# Mutations in a nanobody designed against ribonuclease VapC

The target was the bacterial ribonuclease VapC.

Target sequence: MRYLVDADWLIDATVGRPAAVRTLDCLSTDGLAVSIIAVAEIYEGAFATADPAATLAAFREFLGSYAILPLTDPIIERFARPRAAPRQQGHLIPDMDLLIAATAVEEDLTLVSRNLRHFERIPNLKRYQSS

Starting nanobody, numbered sequentially along the chain: QVQLVESGGGSVQAGGSLRLSCAASGSTSFLFQIGWFRQAPGKEREGVAALSIGSGKTYYANSVKGRFTVSLDNAKNTVYLQMNSLKPEDTALYYCAAKYLLPFGPLDPDNYNYWGQGTQVTVSA

The two are predicted to dock like this:
């Protein structure tokens, strides 16, 4: 298991966007995981559709091929530390992004996300850079 | 790139059976469903049967329920359409197609991203 994939990339793959499909297919040989937090964001999208029940069932089927990583006590401890940190940060990082980043750091995974600005100041976070 | 190749078409008398095959190759990791569609002369392409790759859940048009069965061989990346009790009305060019998850709609041809070239099925009275 090498990569932690954020919801934005997975959503793009579910609609067949070529860059997302091509990239995630390439990375999948090294192992793709998904945070339970990203699953929550994907499920939220289902409730905005014309048929939420059918869409949610389809998302469960799609996600069934991934390793879904839970929030563990070590992950929560890592999440909590920056929230207690000194006021050296000029910008707030959303709690959902902090939980995903804490998962990636704790599990030693490379984060695949389009919101790289939220993550640039998180120490020890490996981030996928497309070439 | 996804490539779909149909085979198994042919001519058969009414009441007969045929089995169509659809071999998928290329970047198939994110394909969600594979479907069978048909188009008779002068008619629009219509959904016949579909299968969700992960769950194996199947979908059938009312006109073929109980006569046609769709199945998947994961090891060969191949989807089959078993067609039993064939009728002259089943005469058509049959297409294999594949789609991503969204938009949902397993028998709607407008939702499908990749298409094979088709294989002819002819059912004589």
């Amino acid at each position: 298991m090498r990569y932690l994939v954020d919801a934005d990339w997975l959503i793009d793959a579910t609609v067949g966007r070529p860059a997302a499909v091509r990239t995630l297919d390439c990375l999948s040989t090294d192992g793709l995981a998904v945070s339970i937090i990203a699953v929550a964001e994907i499920y939220e999208g289902a409730f905005a559709t014309a048929d939420p029940a059918a869409t949610l069932a389809a998302f469960r089927e799609f996600l069934g091929s991934y390793a879904i990583l839970p929030l563990t006590d070590p992950i929560i401890e890592r999440f909590a530390r920056p929230r207690a940190a000194p006021r050296q940060q000029g910008h707030l990082i959303p709690d959902m992004d902090l939980l995903i980043a804490a998962t990636a750091v704790e599990e030693d995974l490379t984060l695949v996300s389009r919101n790289l600005r939220h993550f640039e100041r998180i120490p020890n976070l490996k981030r996928y850079q497309s070439s | 790139q996804v490539q779909l190749v149909e085979s198994g078409g042919g001519s058969v008398q009414a009441g007969g059976s045929l089995r169509l095959s659809c071999a998928a190759s290329g970047s198939t990791s994110f394909l969600f469903q594979i479907g069978w569609f048909r188009q008779a002369p002068g008619k629009e392409r219509e959904g016949v049967a579909a299968l969700s790759i992960g769950s194996g859940k199947t979908y059938y048009a009312n006109s073929v329920k109980g006569r046609f069965t769709v199945s998947l061989d994961n090891a060969k990346n191949t989807v089959y359409l078993q067609m039993n009790s064939l009728k002259p009305e089943d005469t058509a060019l049959y297409y294999c197609a594949a789609k991503y998850l969204l938009p949902f709609g397993p028998l709607d041809p407008d939702n499908y991203n990749y298409w094979g070239q088709g294989t002819q099925v002819t059912v004589s009275a």

All structures and binding outcomes here were computed rather than measured, and experiments might disagree with them.

## Step 1. Ser29Leu/Ser52Arg

Ser29Leu/Ser52Arg ranked far lower than the starting design, which remained the reference. Binder Ser29 in CDR1 had hydrogen-bonded to target Asp25, and Ser52 in CDR2 to target Glu61. Both hydroxyls were removed, and the variant could not be placed reliably, leaving each mutation's role unclear.

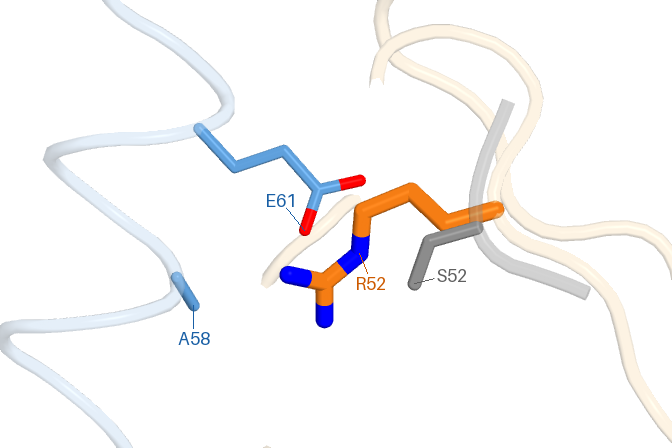
Ser52Arg overlaid on the earlier pose near target Ala58 and Glu61, with the old side chain gray, the new one orange and target residues blue. Only one of the repeated predictions is pictured each time, with dashes for its possible hydrogen bonds; only those that persist from model to model count as bonds in the text.

## Step 2. Ser27His/Ser52Pro

Ser27His/Ser52Pro was predicted to impair binding severely, and no dependable complex emerged. Binder Ser27 in CDR1 had only grazed target Asp25. Proline at 52 cannot donate a hydrogen bond to target Glu61 and constrains the backbone, although histidine may also have contributed.

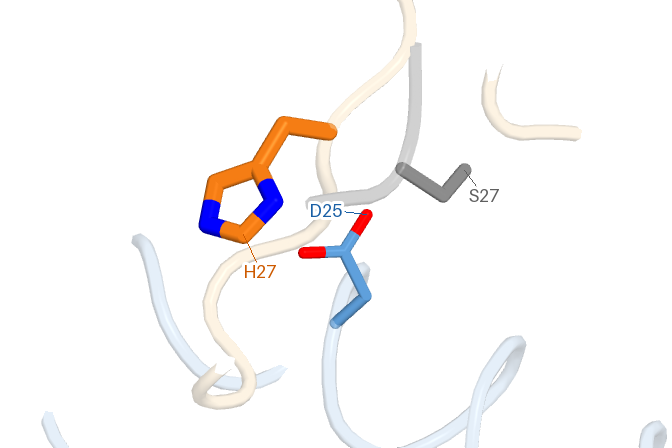
Ser27His overlaid on the earlier pose near target Asp25.

## Step 3. Phe32Arg/Tyr100Val

Phe32Arg/Tyr100Val came out far behind in the prediction. Binder Phe32 in CDR1 had rested against target Ala58, Glu61 and Phe62, and Tyr100 in CDR3 against target Val15, Gly16 and Val21. Losing both rings from these largely nonpolar surfaces may explain why the binding mode became uncertain.

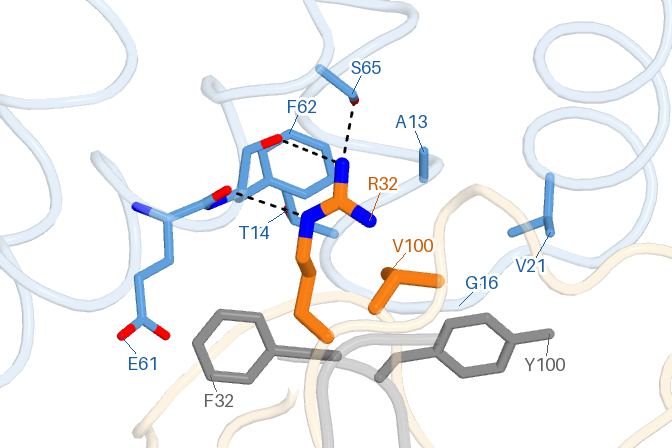
Phe32Arg/Tyr100Val with target Ala13, Thr14, Gly16, Val21, Glu61, Phe62 and Ser65.

## Step 4. Phe32Val

Phe32Val alone was expected to reduce affinity sharply, and it gave no reliable pose. Valine is hydrophobic but short, and probably could not span the helical surface from target Ala58 to Phe62 as the ring had.

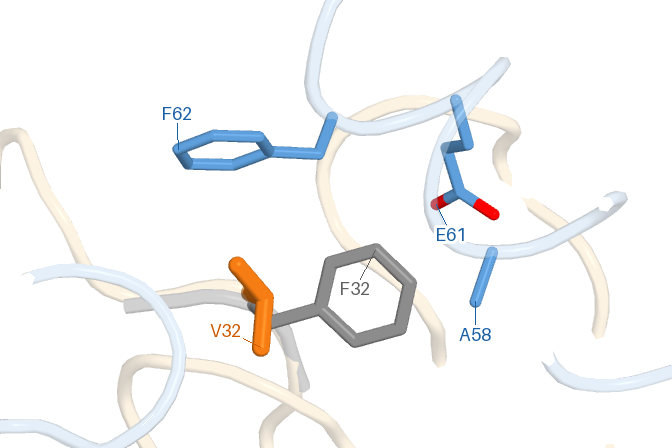
Phe32Val overlaid on the earlier pose near target Ala58, Glu61 and Phe62.

## Step 5. Gly54Arg

Gly54Arg was predicted to improve binding and became the reference. In CDR2, glycine had scarcely reached target Glu61. Arginine lay against target Phe62 and hydrogen-bonded to its backbone and to target Ser65. Its long, polar-tipped side chain apparently gained enough to outweigh the loss of the bond between binder Ser52 and target Glu61.

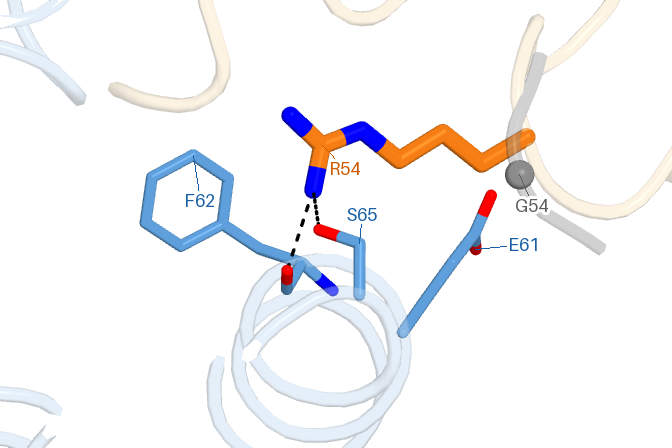
Gly54Arg with target Glu61, Phe62 and Ser65.

## Step 6. Phe32Trp/Ser55Ala/Leu101Trp

Phe32Trp/Ser55Ala/Leu101Trp ranked far below the reference, without a trustworthy pose. Binder Phe32 and the CDR3 residue Leu101 had both touched target Ala58, so two tryptophans may have crowded that surface. Alanine also lacked the hydroxyl through which Ser55 in CDR2 had bonded to target Glu61. These effects could not be separated.

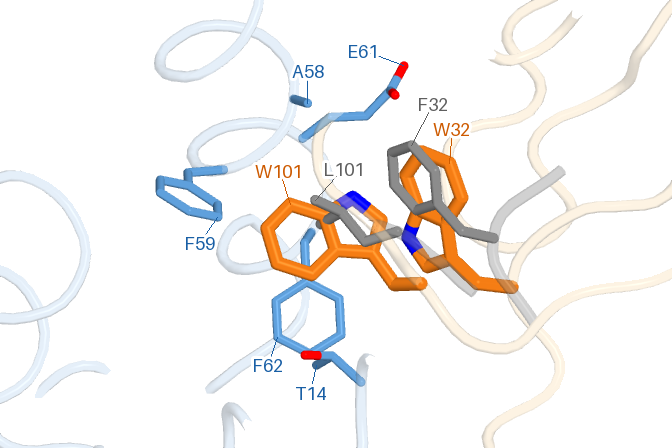
Phe32Trp and Leu101Trp with target Thr14, Ala58, Phe59, Glu61 and Phe62.

## Step 7. Leu101Met/Phe104Leu

Leu101Met/Phe104Leu came out ahead in the prediction and was carried forward. Binder Met101 retained leucine's main-chain hydrogen bond with target Thr14 and its packing against Thr14, Ala58, Phe59 and Phe62. Also in CDR3, Leu104 touched target Ala54 and Thr55, whereas phenylalanine had touched Ala54 and Ala58.

Binder Ser52 regained its bond to target Glu61, while binder Leu102 lost contact with target Phe59. The flexible methionine and smaller leucine may have fitted the helix better, but neither was tested alone.

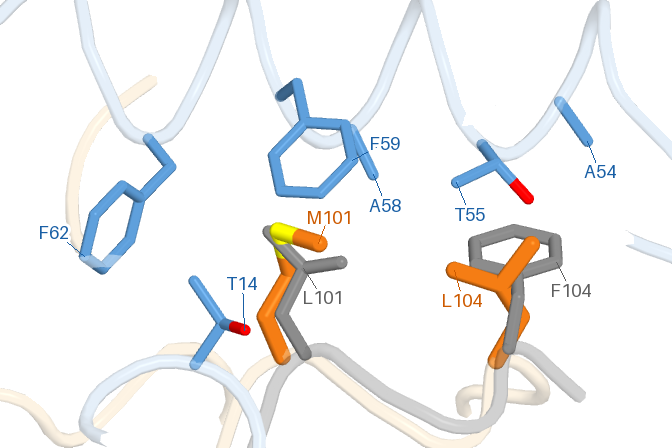
Leu101Met/Phe104Leu with target Thr14, Ala54, Thr55, Ala58, Phe59 and Phe62.

## Step 8. Ser29Arg

Ser29Arg was expected to reduce affinity greatly and was not retained. Serine had hydrogen-bonded to target Asp25, and arginine could in principle pair with that carboxylate. The predicted placement was unreliable, however, so contacts offered no explanation.

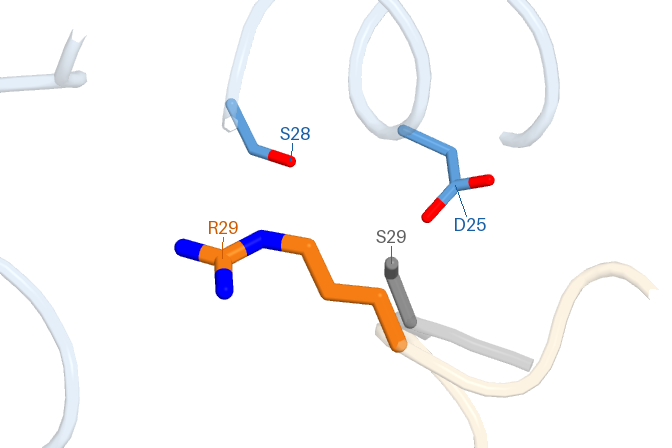
Ser29Arg with target Asp25 and Ser28.

## Step 9. Phe32Leu/Arg54Tyr

With Phe32Leu/Arg54Tyr, the design ranked far lower and had no well-defined pose. Leucine removed the ring beside target Phe62, and tyrosine replaced the guanidinium group suited to bonding with target Ser65 and the Phe62 backbone. Either change could have loosened the hold on this helix.

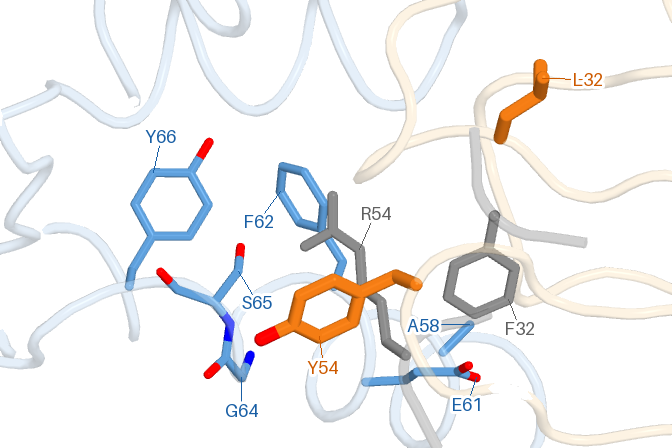
Phe32Leu/Arg54Tyr with target Ala58, Glu61, Phe62, Gly64, Ser65 and Tyr66.

## Step 10. Tyr100Gly/Leu104Tyr

Tyr100Gly/Leu104Tyr was predicted to impair binding heavily, and its placement was uncertain. Glycine left no side chain to cover target Val15, Gly16 and Val21, while tyrosine added bulk where binder Leu104 had met target Ala54 and Thr55. Both were plausible liabilities.

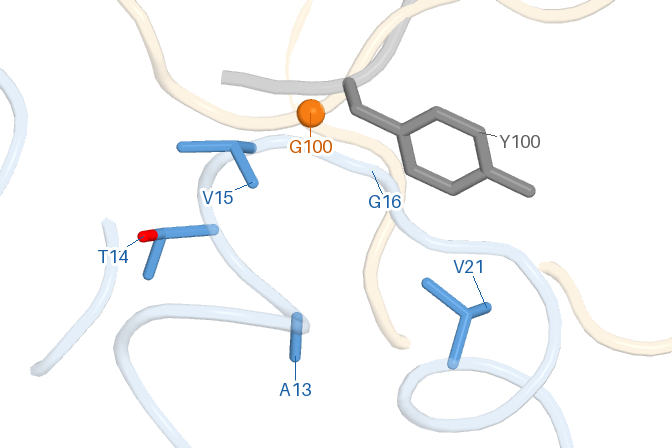
Tyr100Gly with target Ala13, Thr14, Val15, Gly16 and Val21.

## Step 11. Ser52Leu/Arg54Leu

Ser52Leu/Arg54Leu fell far behind in the prediction, yielding no credible complex. Leucine side chains cannot reproduce the hydrogen bonds that these CDR2 positions had made with target Glu61, Ser65 and the Phe62 backbone, which suggested that this edge of the site favors polar partners.

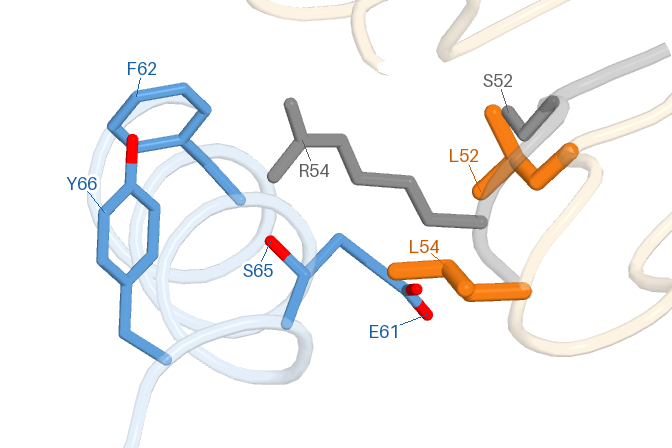
Ser52Leu/Arg54Leu with target Glu61, Phe62, Ser65 and Tyr66.

## Step 12. Ser29Tyr/Tyr100Leu

Ser29Tyr/Tyr100Leu also ranked far lower, with an unresolved binding mode. A bulky ring replaced the small serine bonded to target Asp25, and a branched chain replaced the flat ring over target Val15, Gly16 and Val21. Either could have disturbed the fit.

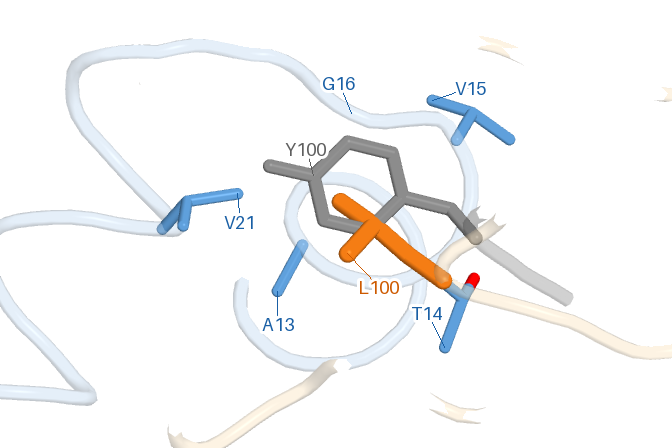
Tyr100Leu with target Ala13, Thr14, Val15, Gly16 and Val21.

## Step 13. Ser29Arg/Leu31Ile/Pro106Gly

Ser29Arg/Leu31Ile/Pro106Gly was expected to enhance affinity and became the reference. In place of serine's hydrogen bond, binder Arg29 formed a salt bridge with target Asp25 and lay against Asp25 and Ser28. Binder positions 31 (CDR1) and 106 (CDR3) had no persistent target contact before or after.

Ser29Arg alone had ranked far lower on the same background in step 8, so one or both accompanying mutations mattered. They may have let the loops adjust to arginine, although the contacts did not show how.

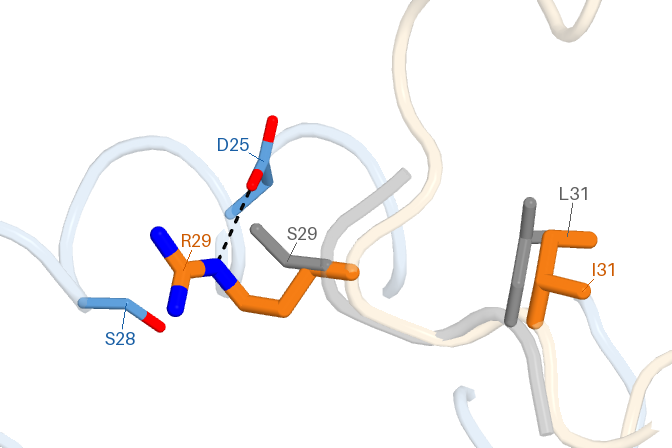
Ser29Arg and Leu31Ile with target Asp25 and Ser28.

## Step 14. Tyr100Asp

Tyr100Asp was predicted to impair binding drastically, and no pose could be assigned with confidence. A short, charged side chain was probably a poor substitute for a ring on the nonpolar patch of target Val15, Gly16 and Val21.

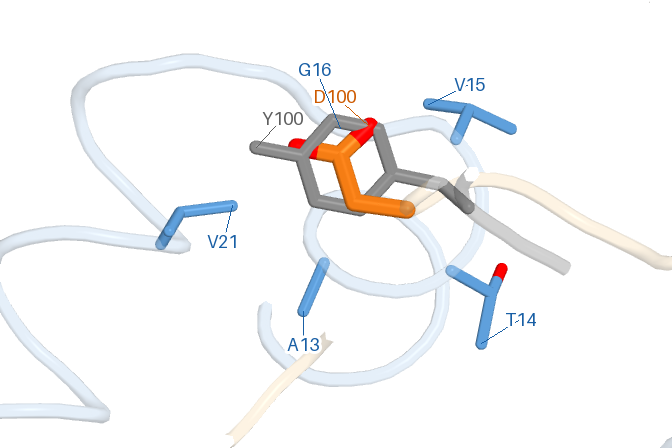
Tyr100Asp overlaid on the earlier pose near target Ala13, Thr14, Val15, Gly16 and Val21.

## Step 15. Tyr100Trp

Tyr100Trp ranked far lower than the reference. Tryptophan still lay against target Val15, Gly16 and Val21, so the contacts did not account for the drop. Tyrosine's particular size or hydroxyl may matter beyond its aromatic character.

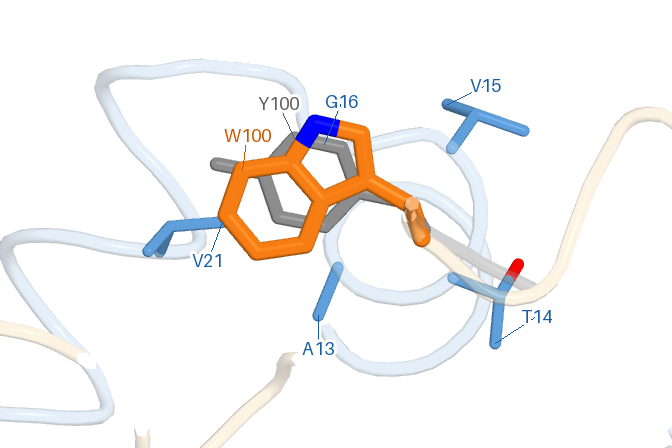
Tyr100Trp with target Ala13, Thr14, Val15, Gly16 and Val21.

## Step 16. Ser27Ala/Phe30Glu/Ser52Arg

Ser27Ala/Phe30Glu/Ser52Arg came out behind in the prediction. Binder Ala27 rested against target Asp25, which serine had only brushed, and Arg52 replaced a hydrogen bond to target Glu61 with a salt bridge. In CDR1, Glu30 kept phenylalanine's contacts with target Ala13, Val21 and Phe62, lost Leu24 and Asp25, and hydrogen-bonded to Tyr66.

Binder Arg29 lost its salt bridge to target Asp25 and reached target Leu32 and the Ser65 backbone. Binder Arg54 traded packing on target Phe62 for Ser65, and binder Ser55 lost its backbone bond to target Glu61. These losses, with a charge introduced into a hydrophobic patch, may have outweighed the new bonds.

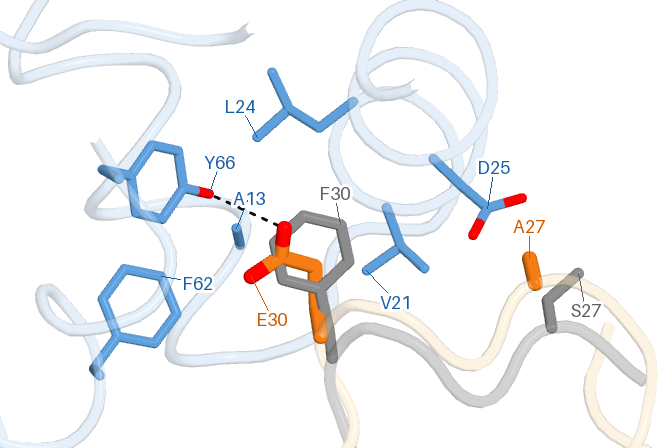
Ser27Ala and Phe30Glu with target Ala13, Val21, Leu24, Asp25, Phe62 and Tyr66.

## Step 17. Tyr100Met/Leu102Thr/Leu104Trp

Tyr100Met/Leu102Thr/Leu104Trp was expected to reduce affinity greatly. The nanobody shifted, and its Met100 left the tyrosine's patch, only skimming target Val21 and Asp25. Binder Thr102 bonded to the target Ala13 backbone, giving up leucine's main-chain bond with Thr14 and packing on Val15. Binder Trp104 left target Ala54 and Thr55 and bonded to the Thr14 backbone.

Binder Arg29 moved from target Asp25 to Ser65, and binder Phe30 lost target Ala13. Together, the CDR3 mutations appeared to have dislodged CDR1 as well.

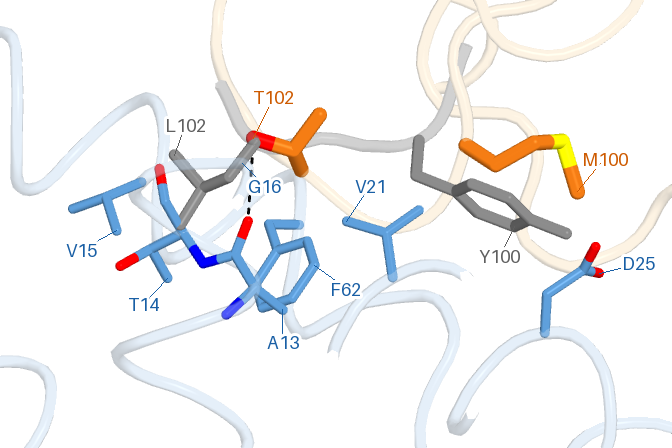
Tyr100Met and Leu102Thr, with the old binder overlaid on the new pose, near target Ala13, Thr14, Val15, Gly16, Val21, Asp25 and Phe62.

## Final design and target preferences

The best design was the reference from step 13, carrying Ser29Arg/Leu31Ile/Gly54Arg/Leu101Met/Phe104Leu/Pro106Gly. It ranked far higher than the start, with a confidently predicted interface.

Final sequence: QVQLVESGGGSVQAGGSLRLSCAASGSTRFIFQIGWFRQAPGKEREGVAALSIRSGKTYYANSVKGRFTVSLDNAKNTVYLQMNSLKPEDTALYYCAAKYMLPLGGLDPDNYNYWGQGTQVTVSA

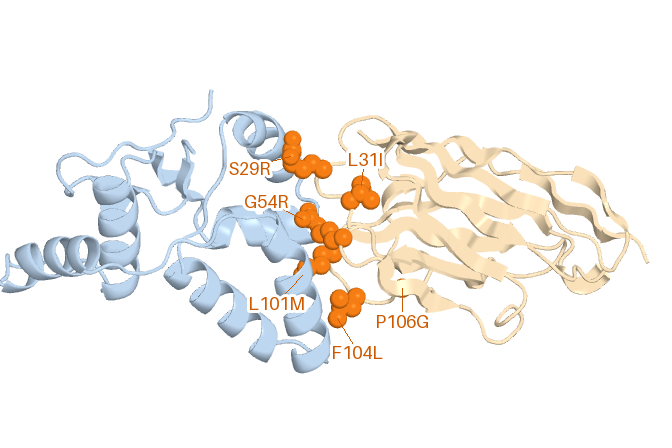
The final complex, with the target pale blue, the binder pale orange and side chains that differ from the start as orange spheres.

The predictions favored a hydrophobic center, with binder Phe30 on target Ala13, Val21, Leu24 and Phe62, binder Phe32 on target Ala58 and Phe62, and binder Tyr100 on target Val15, Gly16 and Val21. In CDR3, they favored Met101 and Leu104, introduced together, against the helix spanning target Ala54 to Phe62, with binder residues 101 and 102 making main-chain bonds to target Thr14.

At the polar rim, they favored small hydroxyl side chains at binder 52 and 55 for target Glu61, and arginine at binder 54 for target Ser65 and the Phe62 backbone. Arginine at binder 29 suited target Asp25, but ranked higher only alongside Leu31Ile/Pro106Gly.

The predictions argued most clearly against replacing binder Phe32 or Tyr100, since every such variant ranked far lower, including single mutants. Evidence against a charge at binder 30, bulky rings at 101 or 104, and altering Ser52, Arg54 or Ser55 came only from combined mutations and was less certain.